The target was a DUF2442 domain-containing protein from Pseudomonadota.

Its sequence: MRDVIPLPGYRLAVRFHDGTAGTVDMAAMITAPTAGVFARLRDPAEFARVHVLYGVVTWPGEIDLAPDAMHDALAATGEWVLAA

The starting antibody Fv, numbered sequentially along each chain: VH: EVQLVESGGGLVQPGGSLKLSCAASGFTFSSDRMNWVRQAPGKGLEWVARINNKYNSYDTYYADSVKDRFTISRDDSKNTAYLQMNNLKTEDTAVYYCARDNVYTGLPLDYWGQGTLVTVSS VL: QTVVTQEPSLTVSPGGTVTLTCGSSTGADDEIVGVNWVQQKPGQAPRGLIGSTDIRISGTPARFSGSLLGGKAALTLSGVQPEDEAEYYCLLWSFSSRVFGGGTKLTVL

Folding the sequences together gives this model.
Amino acid sequence: MRDVIPLPGYRLAVRFHDGTAGTVDMAAMITAPTAGVFARLRDPAEFARVHVLYGVVTWPGEIDLAPDAMHDALAATGEWVLAA
Amino acid sequence: EVQLVESGGGLVQPGGSLKLSCAASGFTFSSDRMNWVRQAPGKGLEWVARINNKYNSYDTYYADSVKDRFTISRDDSKNTAYLQMNNLKTEDTAVYYCARDNVYTGLPLDYWGQGTLVTVSS
Amino acid sequence: QTVVTQEPSLTVSPGGTVTLTCGSSTGADDEIVGVNWVQQKPGQAPRGLIGSTDIRISGTPARFSGSLLGGKAALTLSGVQPEDEAEYYCLLWSFSSRVFGGGTKLTVL
Repeated sequence: MRDVIPLPGYRLAVRFHDGTAGTVDMAAMITAPTAGVFARLRDPAEFARVHVLYGVVTWPGEIDLAPDAMHDALAATGEWVLAA
Repeated sequence: EVQLVESGGGLVQPGGSLKLSCAASGFTFSSDRMNWVRQAPGKGLEWVARINNKYNSYDTYYADSVKDRFTISRDDSKNTAYLQMNNLKTEDTAVYYCARDNVYTGLPLDYWGQGTLVTVSS
Repeated sequence: QTVVTQEPSLTVSPGGTVTLTCGSSTGADDEIVGVNWVQQKPGQAPRGLIGSTDIRISGTPARFSGSLLGGKAALTLSGVQPEDEAEYYCLLWSFSSRVFGGGTKLTVL
């Protein structure tokens, strides 16, 4: 993972070192009652603290997204929509 | 209220240096990305540089026209962004604006300062 | 290097509807993430209108709307007012770069 930019609507623009890039849509997962630790990211200020740590999309408090699953989804369609 | 106030512009000879400041208030400066944009007299807007926030290691990005001559920086303790301009050329003559990327809304360049004039002339 | 193209000028009558477009050239090495629209009235600093393609920045009148149209970004003004006479710049942004179009001068006659 090379770059991440938070976008409106609980989305991320992401780019891997191999040039694979696209959009991650977290809205359904974050807003669901089953969001768990991701529920903290409903606060836009917390969502905006996203960064890359050791190649992984990460938020403070050790919240992260699986880089292999993200890469595979983006390589296939250019989008990864996380389900509730 | 969000405010961005640029300062440090003036008249400088070709080959000279100048450092611009952008003082910010009314928002959480350390979380936002900061930009410099310039406008030569009678011309359009040209993006110059961006500096990321602390969570993204303050990564910097530059337009090709200024790369290796200009350095963007920030001091989060002072809520201030800077643009160090070296080896100035007459084509660098412009009004220089600072503008923020609002990370709360995810919208870049949502608020702009009023600008500071840099004139590079013999 | 990305070149961003806008109509140099457009004219619209008060109350009319006008659409400004913004297209990019090929040759960018980063994927374009989003589009902004910026208004600049004569003698004034620029003002952000639309970000992330279609989201109004705070204080932008509802008559301004952003969209994608046939592979280009578009700014539509519906019910144009005399105070909308200005220069309008689009900005295409990526992970590493931001490129302004040349601007469209909108005249309201």

Every structure and binding outcome here was predicted by computation, and none was measured in an assay.

The first round paired two heavy-chain mutations, S31D in CDR-H1 and Y104P in CDR-H3. Ser31 had no steady contact with the target, while Tyr104 rested against the target's Pro44. Together they were predicted to strengthen binding, and this variant became the template, the best design so far, on which further mutations were made. Heavy Asp31 formed a salt bridge with target Arg49, and heavy Pro104 sat against Ala45 in the same helical region. The charge pairing, the compact proline or both may have helped.

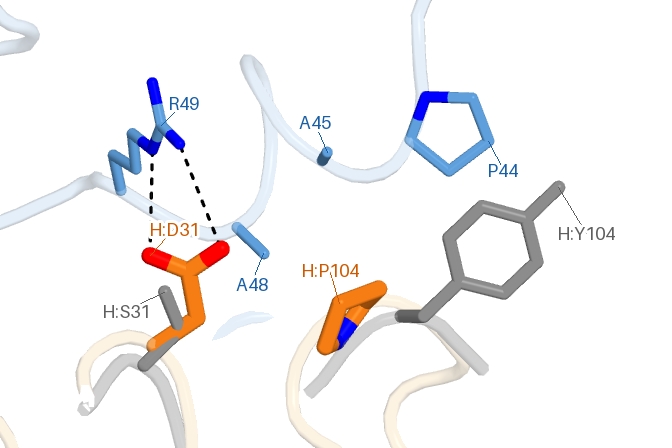
Heavy S31D and Y104P beside target Pro44, Ala45, Ala48 and Arg49, with old side chains in gray, new ones in orange and target residues in blue. These views use one predicted model apiece and draw its polar contacts as dashes; the text follows the consensus of the predictions, so the two can differ.

Next came light F95Y, in CDR-L3. Phe95 lay across the target's strands, touching Asp3, Ile5, Ala13, Val14 and Arg15. By the model, the variant was far less likely to bind, and the template stayed as it was. The complex could not be modelled with confidence, so there were no new contacts to read. Tyrosine adds only a hydroxyl, and one guess is that the site had neither room nor a partner for it.

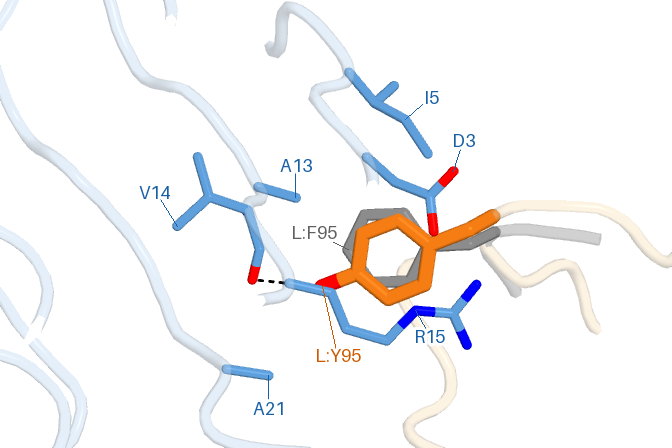
Light F95Y with target Asp3, Ile5, Ala13, Val14, Arg15 and Ala21.

Round three moved to CDR-H2 with heavy N56Q, where the asparagine only grazed target Val50 and His51. This mutation was predicted to strengthen binding and was carried forward. Gln56 made hydrogen bonds to the target's backbone at Val4 and Val50. Glutamine offers the same amide on a chain one carbon longer, which probably brought it within reach.

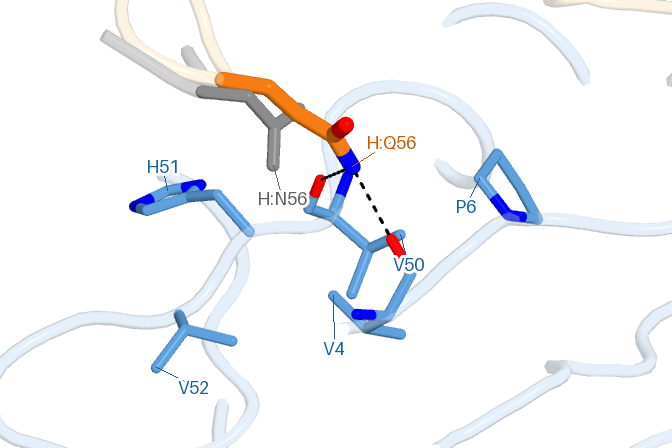
Heavy N56Q near target Val4, Pro6, Val50, His51 and Val52.

In CDR-L2, light I55V shortened a side chain that leaned on target Pro8. Predicted binding was about the same, and the template kept its isoleucine. Valine still met Pro8, so the extra carbon apparently contributed little.

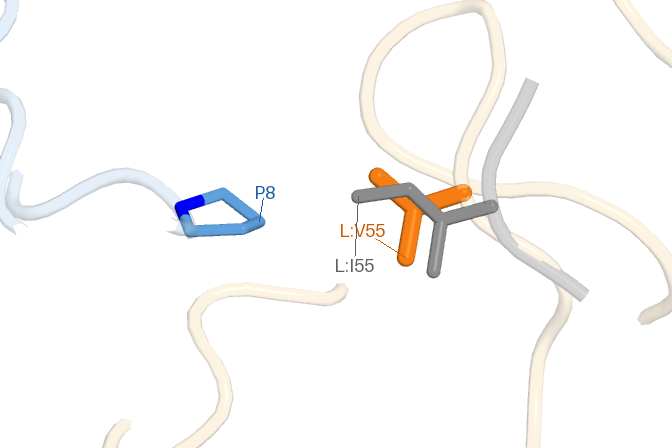
Light I55V next to target Pro8.

Round five introduced two arginines, through heavy Y55R in CDR-H2 and light D30R in CDR-L1. Heavy Tyr55 had lain against target Arg49 and Pro60, with a hydrogen bond to the former, and light Asp30 had a salt bridge with target Arg15. The pair was predicted to weaken binding greatly, and neither was kept.

Heavy Arg55 touched target Arg49 and His51, setting two positive charges close together, while light Arg30 merely skimmed target Gly19 and Ala21. Heavy Gln56 also lost its bond to target Val50. Light Glu31 picked up the salt bridge to target Arg15, and light Ser52 gained a hydrogen bond to target Arg11, but these did not make up the difference. Adding positive charge near the target's arginines was a plausible cause, though the blame could not be divided between the mutations.

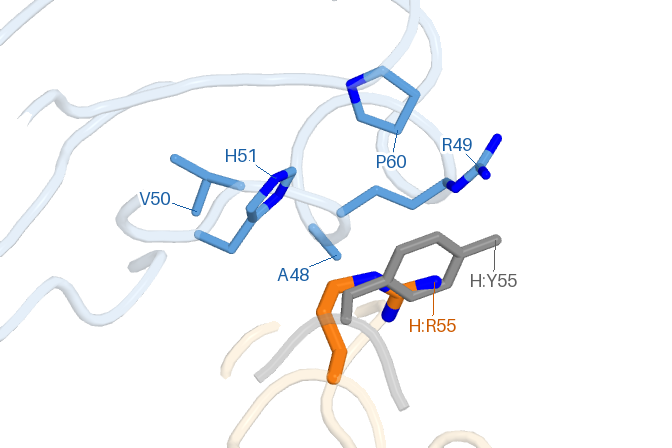
Heavy Y55R among target Ala48, Arg49, Val50, His51 and Pro60.

Heavy Y55F then removed just the hydroxyl from that tyrosine beside target Arg49 and Pro60. The variant was about as likely to bind, by the model, and tyrosine stayed. Phenylalanine gave up the hydrogen bond but remained against both target residues, suggesting that the ring mattered more than the hydroxyl.

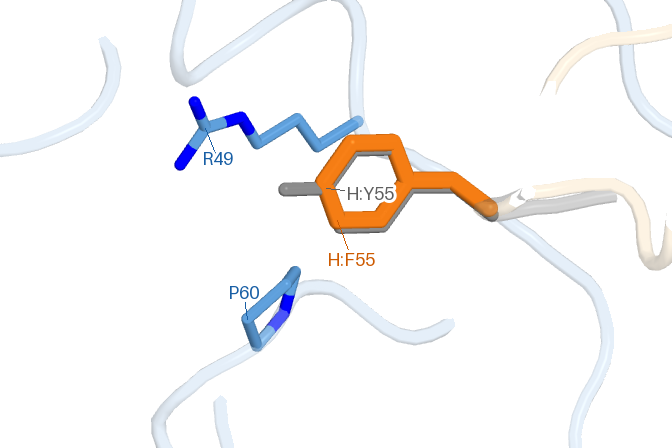
Heavy Y55F with target Arg49 and Pro60.

Round seven tried heavy V103Y in CDR-H3, where valine sat against target Ala48. The prediction was much weaker binding, so the template was unchanged. Tyr103 still touched Ala48 and reached target Pro6 as well, so the contacts alone did not explain the drop. Perhaps the large ring strained the fit of a loop that suited a small, branched residue.

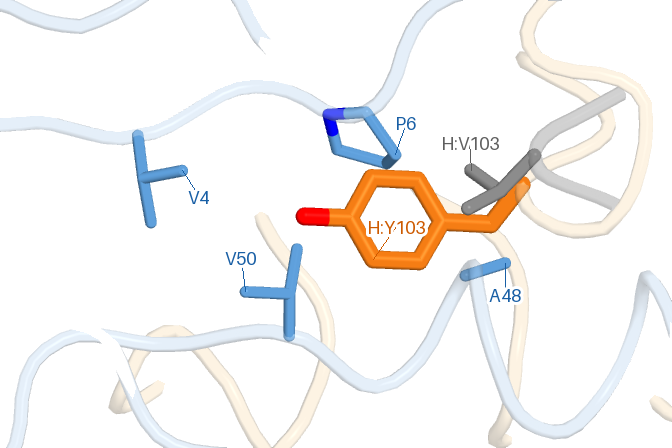
Heavy V103Y near target Val4, Pro6, Ala48 and Val50.

With heavy Y55D, a negative charge replaced the ring that lay against target Arg49 and Pro60. By the model, this design was far less likely to bind, and it was set aside. Asp55 did form a salt bridge with Arg49, but it no longer reached Pro60, and heavy Gln56 lost its bond to target Val50. A complementary charge seemed a poor substitute for a broad aromatic surface.

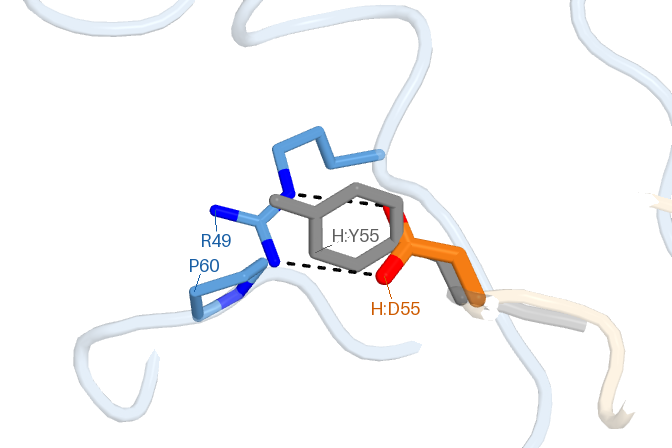
Heavy Y55D beside target Arg49 and Pro60.

Round nine, light F95W, enlarged the ring that covered target Asp3, Ile5 and Ala13 through Arg15. It was predicted to weaken binding, and phenylalanine remained. Tryptophan retained all those neighbors and added target Val4. Touching more of a surface does not guarantee a better fit, and the bigger ring may have sat less comfortably on the strands.

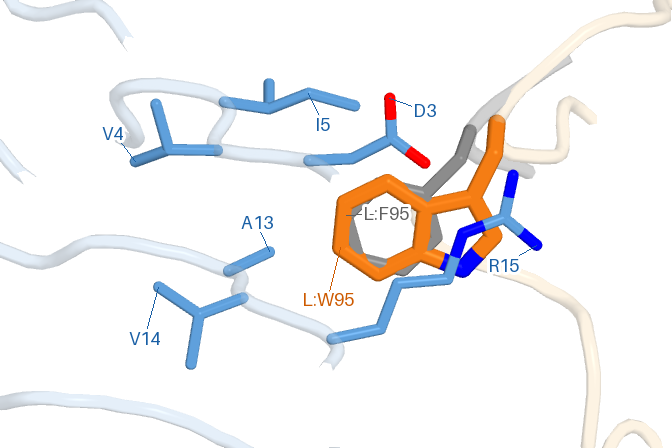
Light F95W with target Asp3, Val4, Ile5, Ala13, Val14 and Arg15.

Light F95V put a smaller side chain over the same patch of strands. This variant was much less likely to bind, by the model, and was not kept. Valine touched target Asp3, Ile5, Ala13 and Val14 but fell short of Arg15.

The changes spread further. Light Trp93 lost contact with target Ile5, heavy Tyr55 with target Pro60, and heavy Gln56 its bond to target Val50. Heavy Arg33 settled against target Ile5, and heavy Tyr61 gained a hydrogen bond to target Asp3, but heavy Asp59 brought a like charge close to that same aspartate. The phenyl ring may therefore have helped to seat the whole antibody.

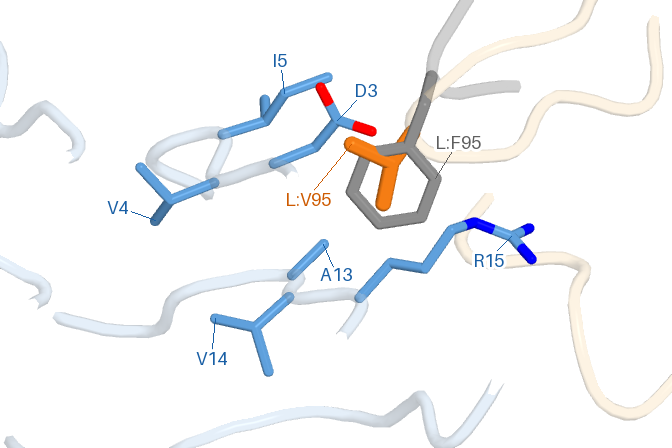
Light F95V beside target Asp3 to Ile5 and Ala13 to Arg15.

Round eleven stayed there with light F95R, replacing the ring whose target neighbors included both Asp3 and Arg15. Binding was predicted to weaken sharply, and the template stood. No reliable arrangement of the complex emerged. Arginine might in principle have paired with Asp3, but a flexible, charged chain was probably ill suited to target Ile5 and Ala13, especially with Arg15 nearby.

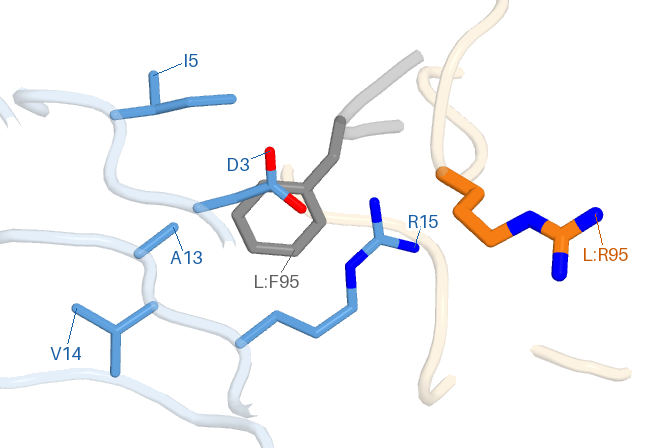
Light F95R laid onto the template's pose, with target Asp3, Ile5, Ala13, Val14 and Arg15.

Back in CDR-H3, heavy P104W replaced a proline that, in the current template, only brushed target Pro44, Ala45 and Ala48. The model made this variant far less likely to bind, so proline stayed. Tryptophan made fuller contact with Pro44 and Ala45, yet heavy Gln56 lost its bond to target Val50 and light Trp93 came away from target Ile5. Added bulk, or the loss of proline's stiffness, may have disturbed the wider interface.

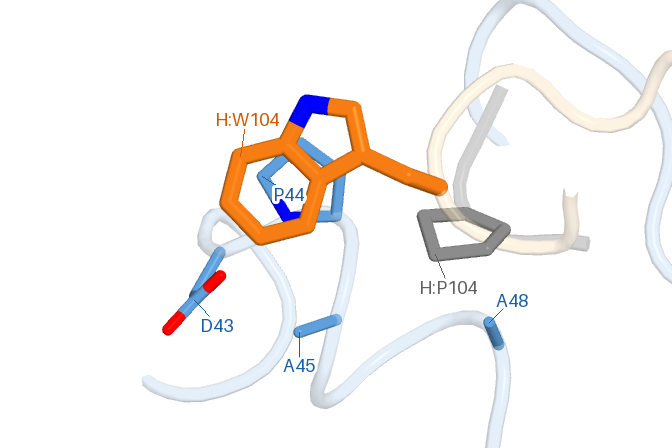
Heavy P104W with target Asp43, Pro44, Ala45 and Ala48.

Round thirteen combined heavy D31Y and heavy T105S. Asp31 held the salt bridge to target Arg49, while Thr105, in CDR-H3, had only glancing contact with target Pro8. The combination was predicted to weaken binding and was dropped. Tyr31 rested on target Ala45, and Ser105 remained at the fringe of Pro8. Heavy Pro104 drew against target Pro44 and Ala48, while heavy Tyr55 left target Pro60. Losing the salt bridge was a reasonable explanation, although neither mutation was tested alone.

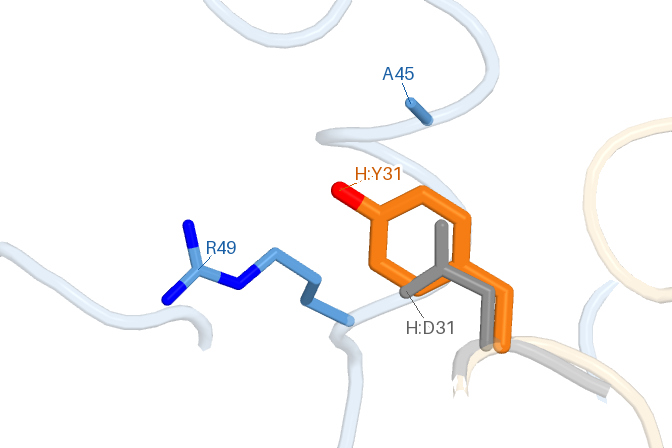
Heavy D31Y near target Ala45 and Arg49.

Then came heavy R33W in CDR-H1, where arginine made only faint contact with target Ile5 and Pro6. By the model, the variant was far more likely to bind, and it became the template. Trp33 lay against both residues. Heavy Gln56 meanwhile switched a backbone hydrogen bond from target Val4 to Ala48, keeping the one to Val50. Isoleucine and proline offer a nonpolar surface, which a flat indole probably covered much better than a charged arginine could.

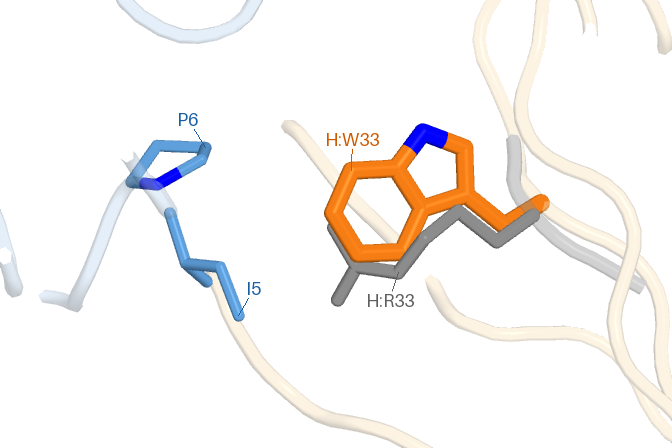
Heavy R33W beside target Ile5 and Pro6.

Round fifteen, heavy G106I, added a side chain in CDR-H3 where glycine scarcely reached target Pro6 and Pro8. It was predicted to weaken binding, and glycine was retained. Isoleucine lay along target Pro6, Leu7 and Pro8, contacts that gave no reason for the loss. The loop may have needed glycine's small size or backbone freedom.

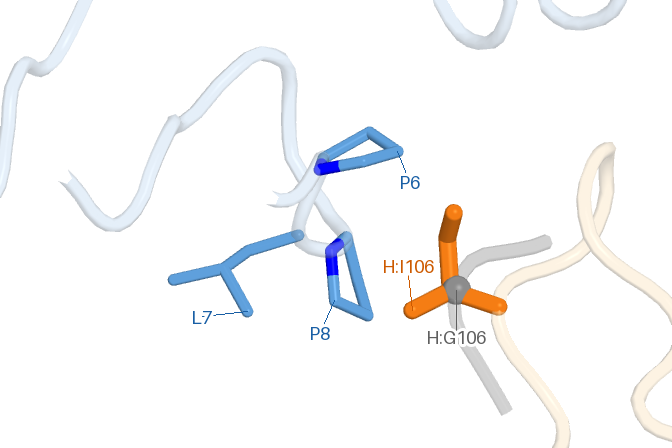
Heavy G106I with target Pro6, Leu7 and Pro8.

Heavy Y55W placed a larger ring where tyrosine touched target Pro60 and hydrogen-bonded to target Arg49. Predicted binding hardly changed, and the template kept tyrosine. Tryptophan met both residues without the hydrogen bond. Heavy Pro104 gained contact with target Ala48, while heavy Asp31 lost its salt bridge to Arg49, so that bridge was apparently not indispensable. Taken with the phenylalanine result, this suggested that heavy position 55 mainly needed an aromatic face.

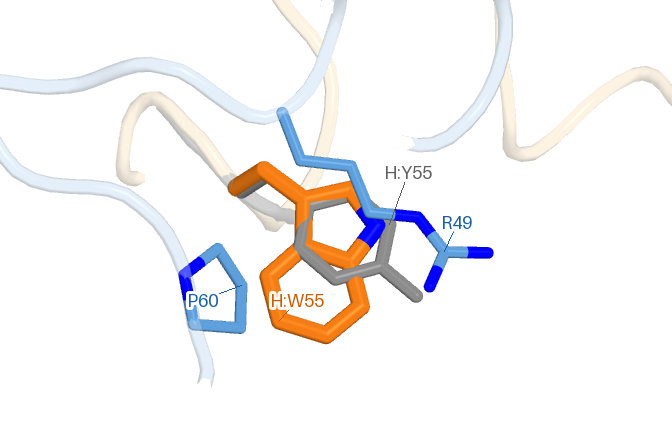
Heavy Y55W next to target Arg49 and Pro60.

Round seventeen joined heavy L107V in CDR-H3 with light S52I in CDR-L2. Heavy Leu107 by now only grazed target Pro8, while light Ser52 sat against it. The variant was less likely to bind, by the model, and was not adopted. Val107 had no steady target contact, and Ile52 simply touched Pro8 as serine had. Either the shorter heavy side chain or the bulkier light one could have been responsible.

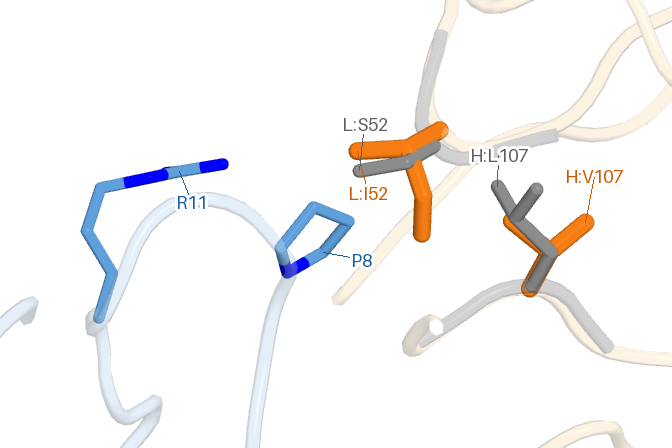
Light S52I and heavy L107V with target Pro8 and Arg11.

The best design overall was thus the template from round fourteen, carrying heavy S31D, R33W, N56Q and Y104P. By the model, it was far more likely to bind than the start, and its interface was predicted with confidence.

Its sequence: VH: EVQLVESGGGLVQPGGSLKLSCAASGFTFSDDWMNWVRQAPGKGLEWVARINNKYQSYDTYYADSVKDRFTISRDDSKNTAYLQMNNLKTEDTAVYYCARDNVPTGLPLDYWGQGTLVTVSS VL: QTVVTQEPSLTVSPGGTVTLTCGSSTGADDEIVGVNWVQQKPGQAPRGLIGSTDIRISGTPARFSGSLLGGKAALTLSGVQPEDEAEYYCLLWSFSSRVFGGGTKLTVL

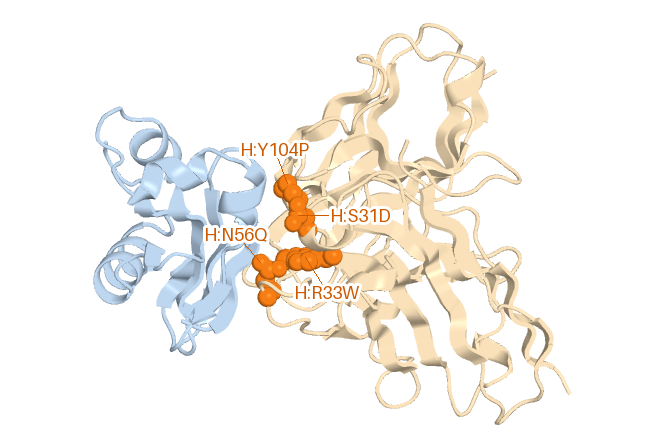
The whole final complex, with the target in pale blue, the antibody in pale orange and the side chains that differ from the start as orange spheres.

So what did this target want from a binder? The predictions favored well-fitted aromatic rings at three places. At light 95, over the strands around target Ile5 and Ala13, phenylalanine beat every replacement tried. At heavy 33, tryptophan covered target Ile5 and Pro6, with light Trp93 also meeting Ile5. At heavy 55, against target Arg49 and Pro60, tyrosine, phenylalanine and tryptophan served about equally.

Around those rings, the predictions favored a glutamine at heavy 56 to reach the target's backbone and, as a pair, an aspartate at heavy 31 near target Arg49 and a proline at heavy 104. Light Glu31 paired with target Arg15, while light Ser52 and Ile55 lay against target Pro8. The things to avoid were a charge of either sign at heavy 55, new arginines near the target's own, and extra bulk at heavy 103, 104 or 106, where larger residues touched more of the target yet were predicted to weaken binding.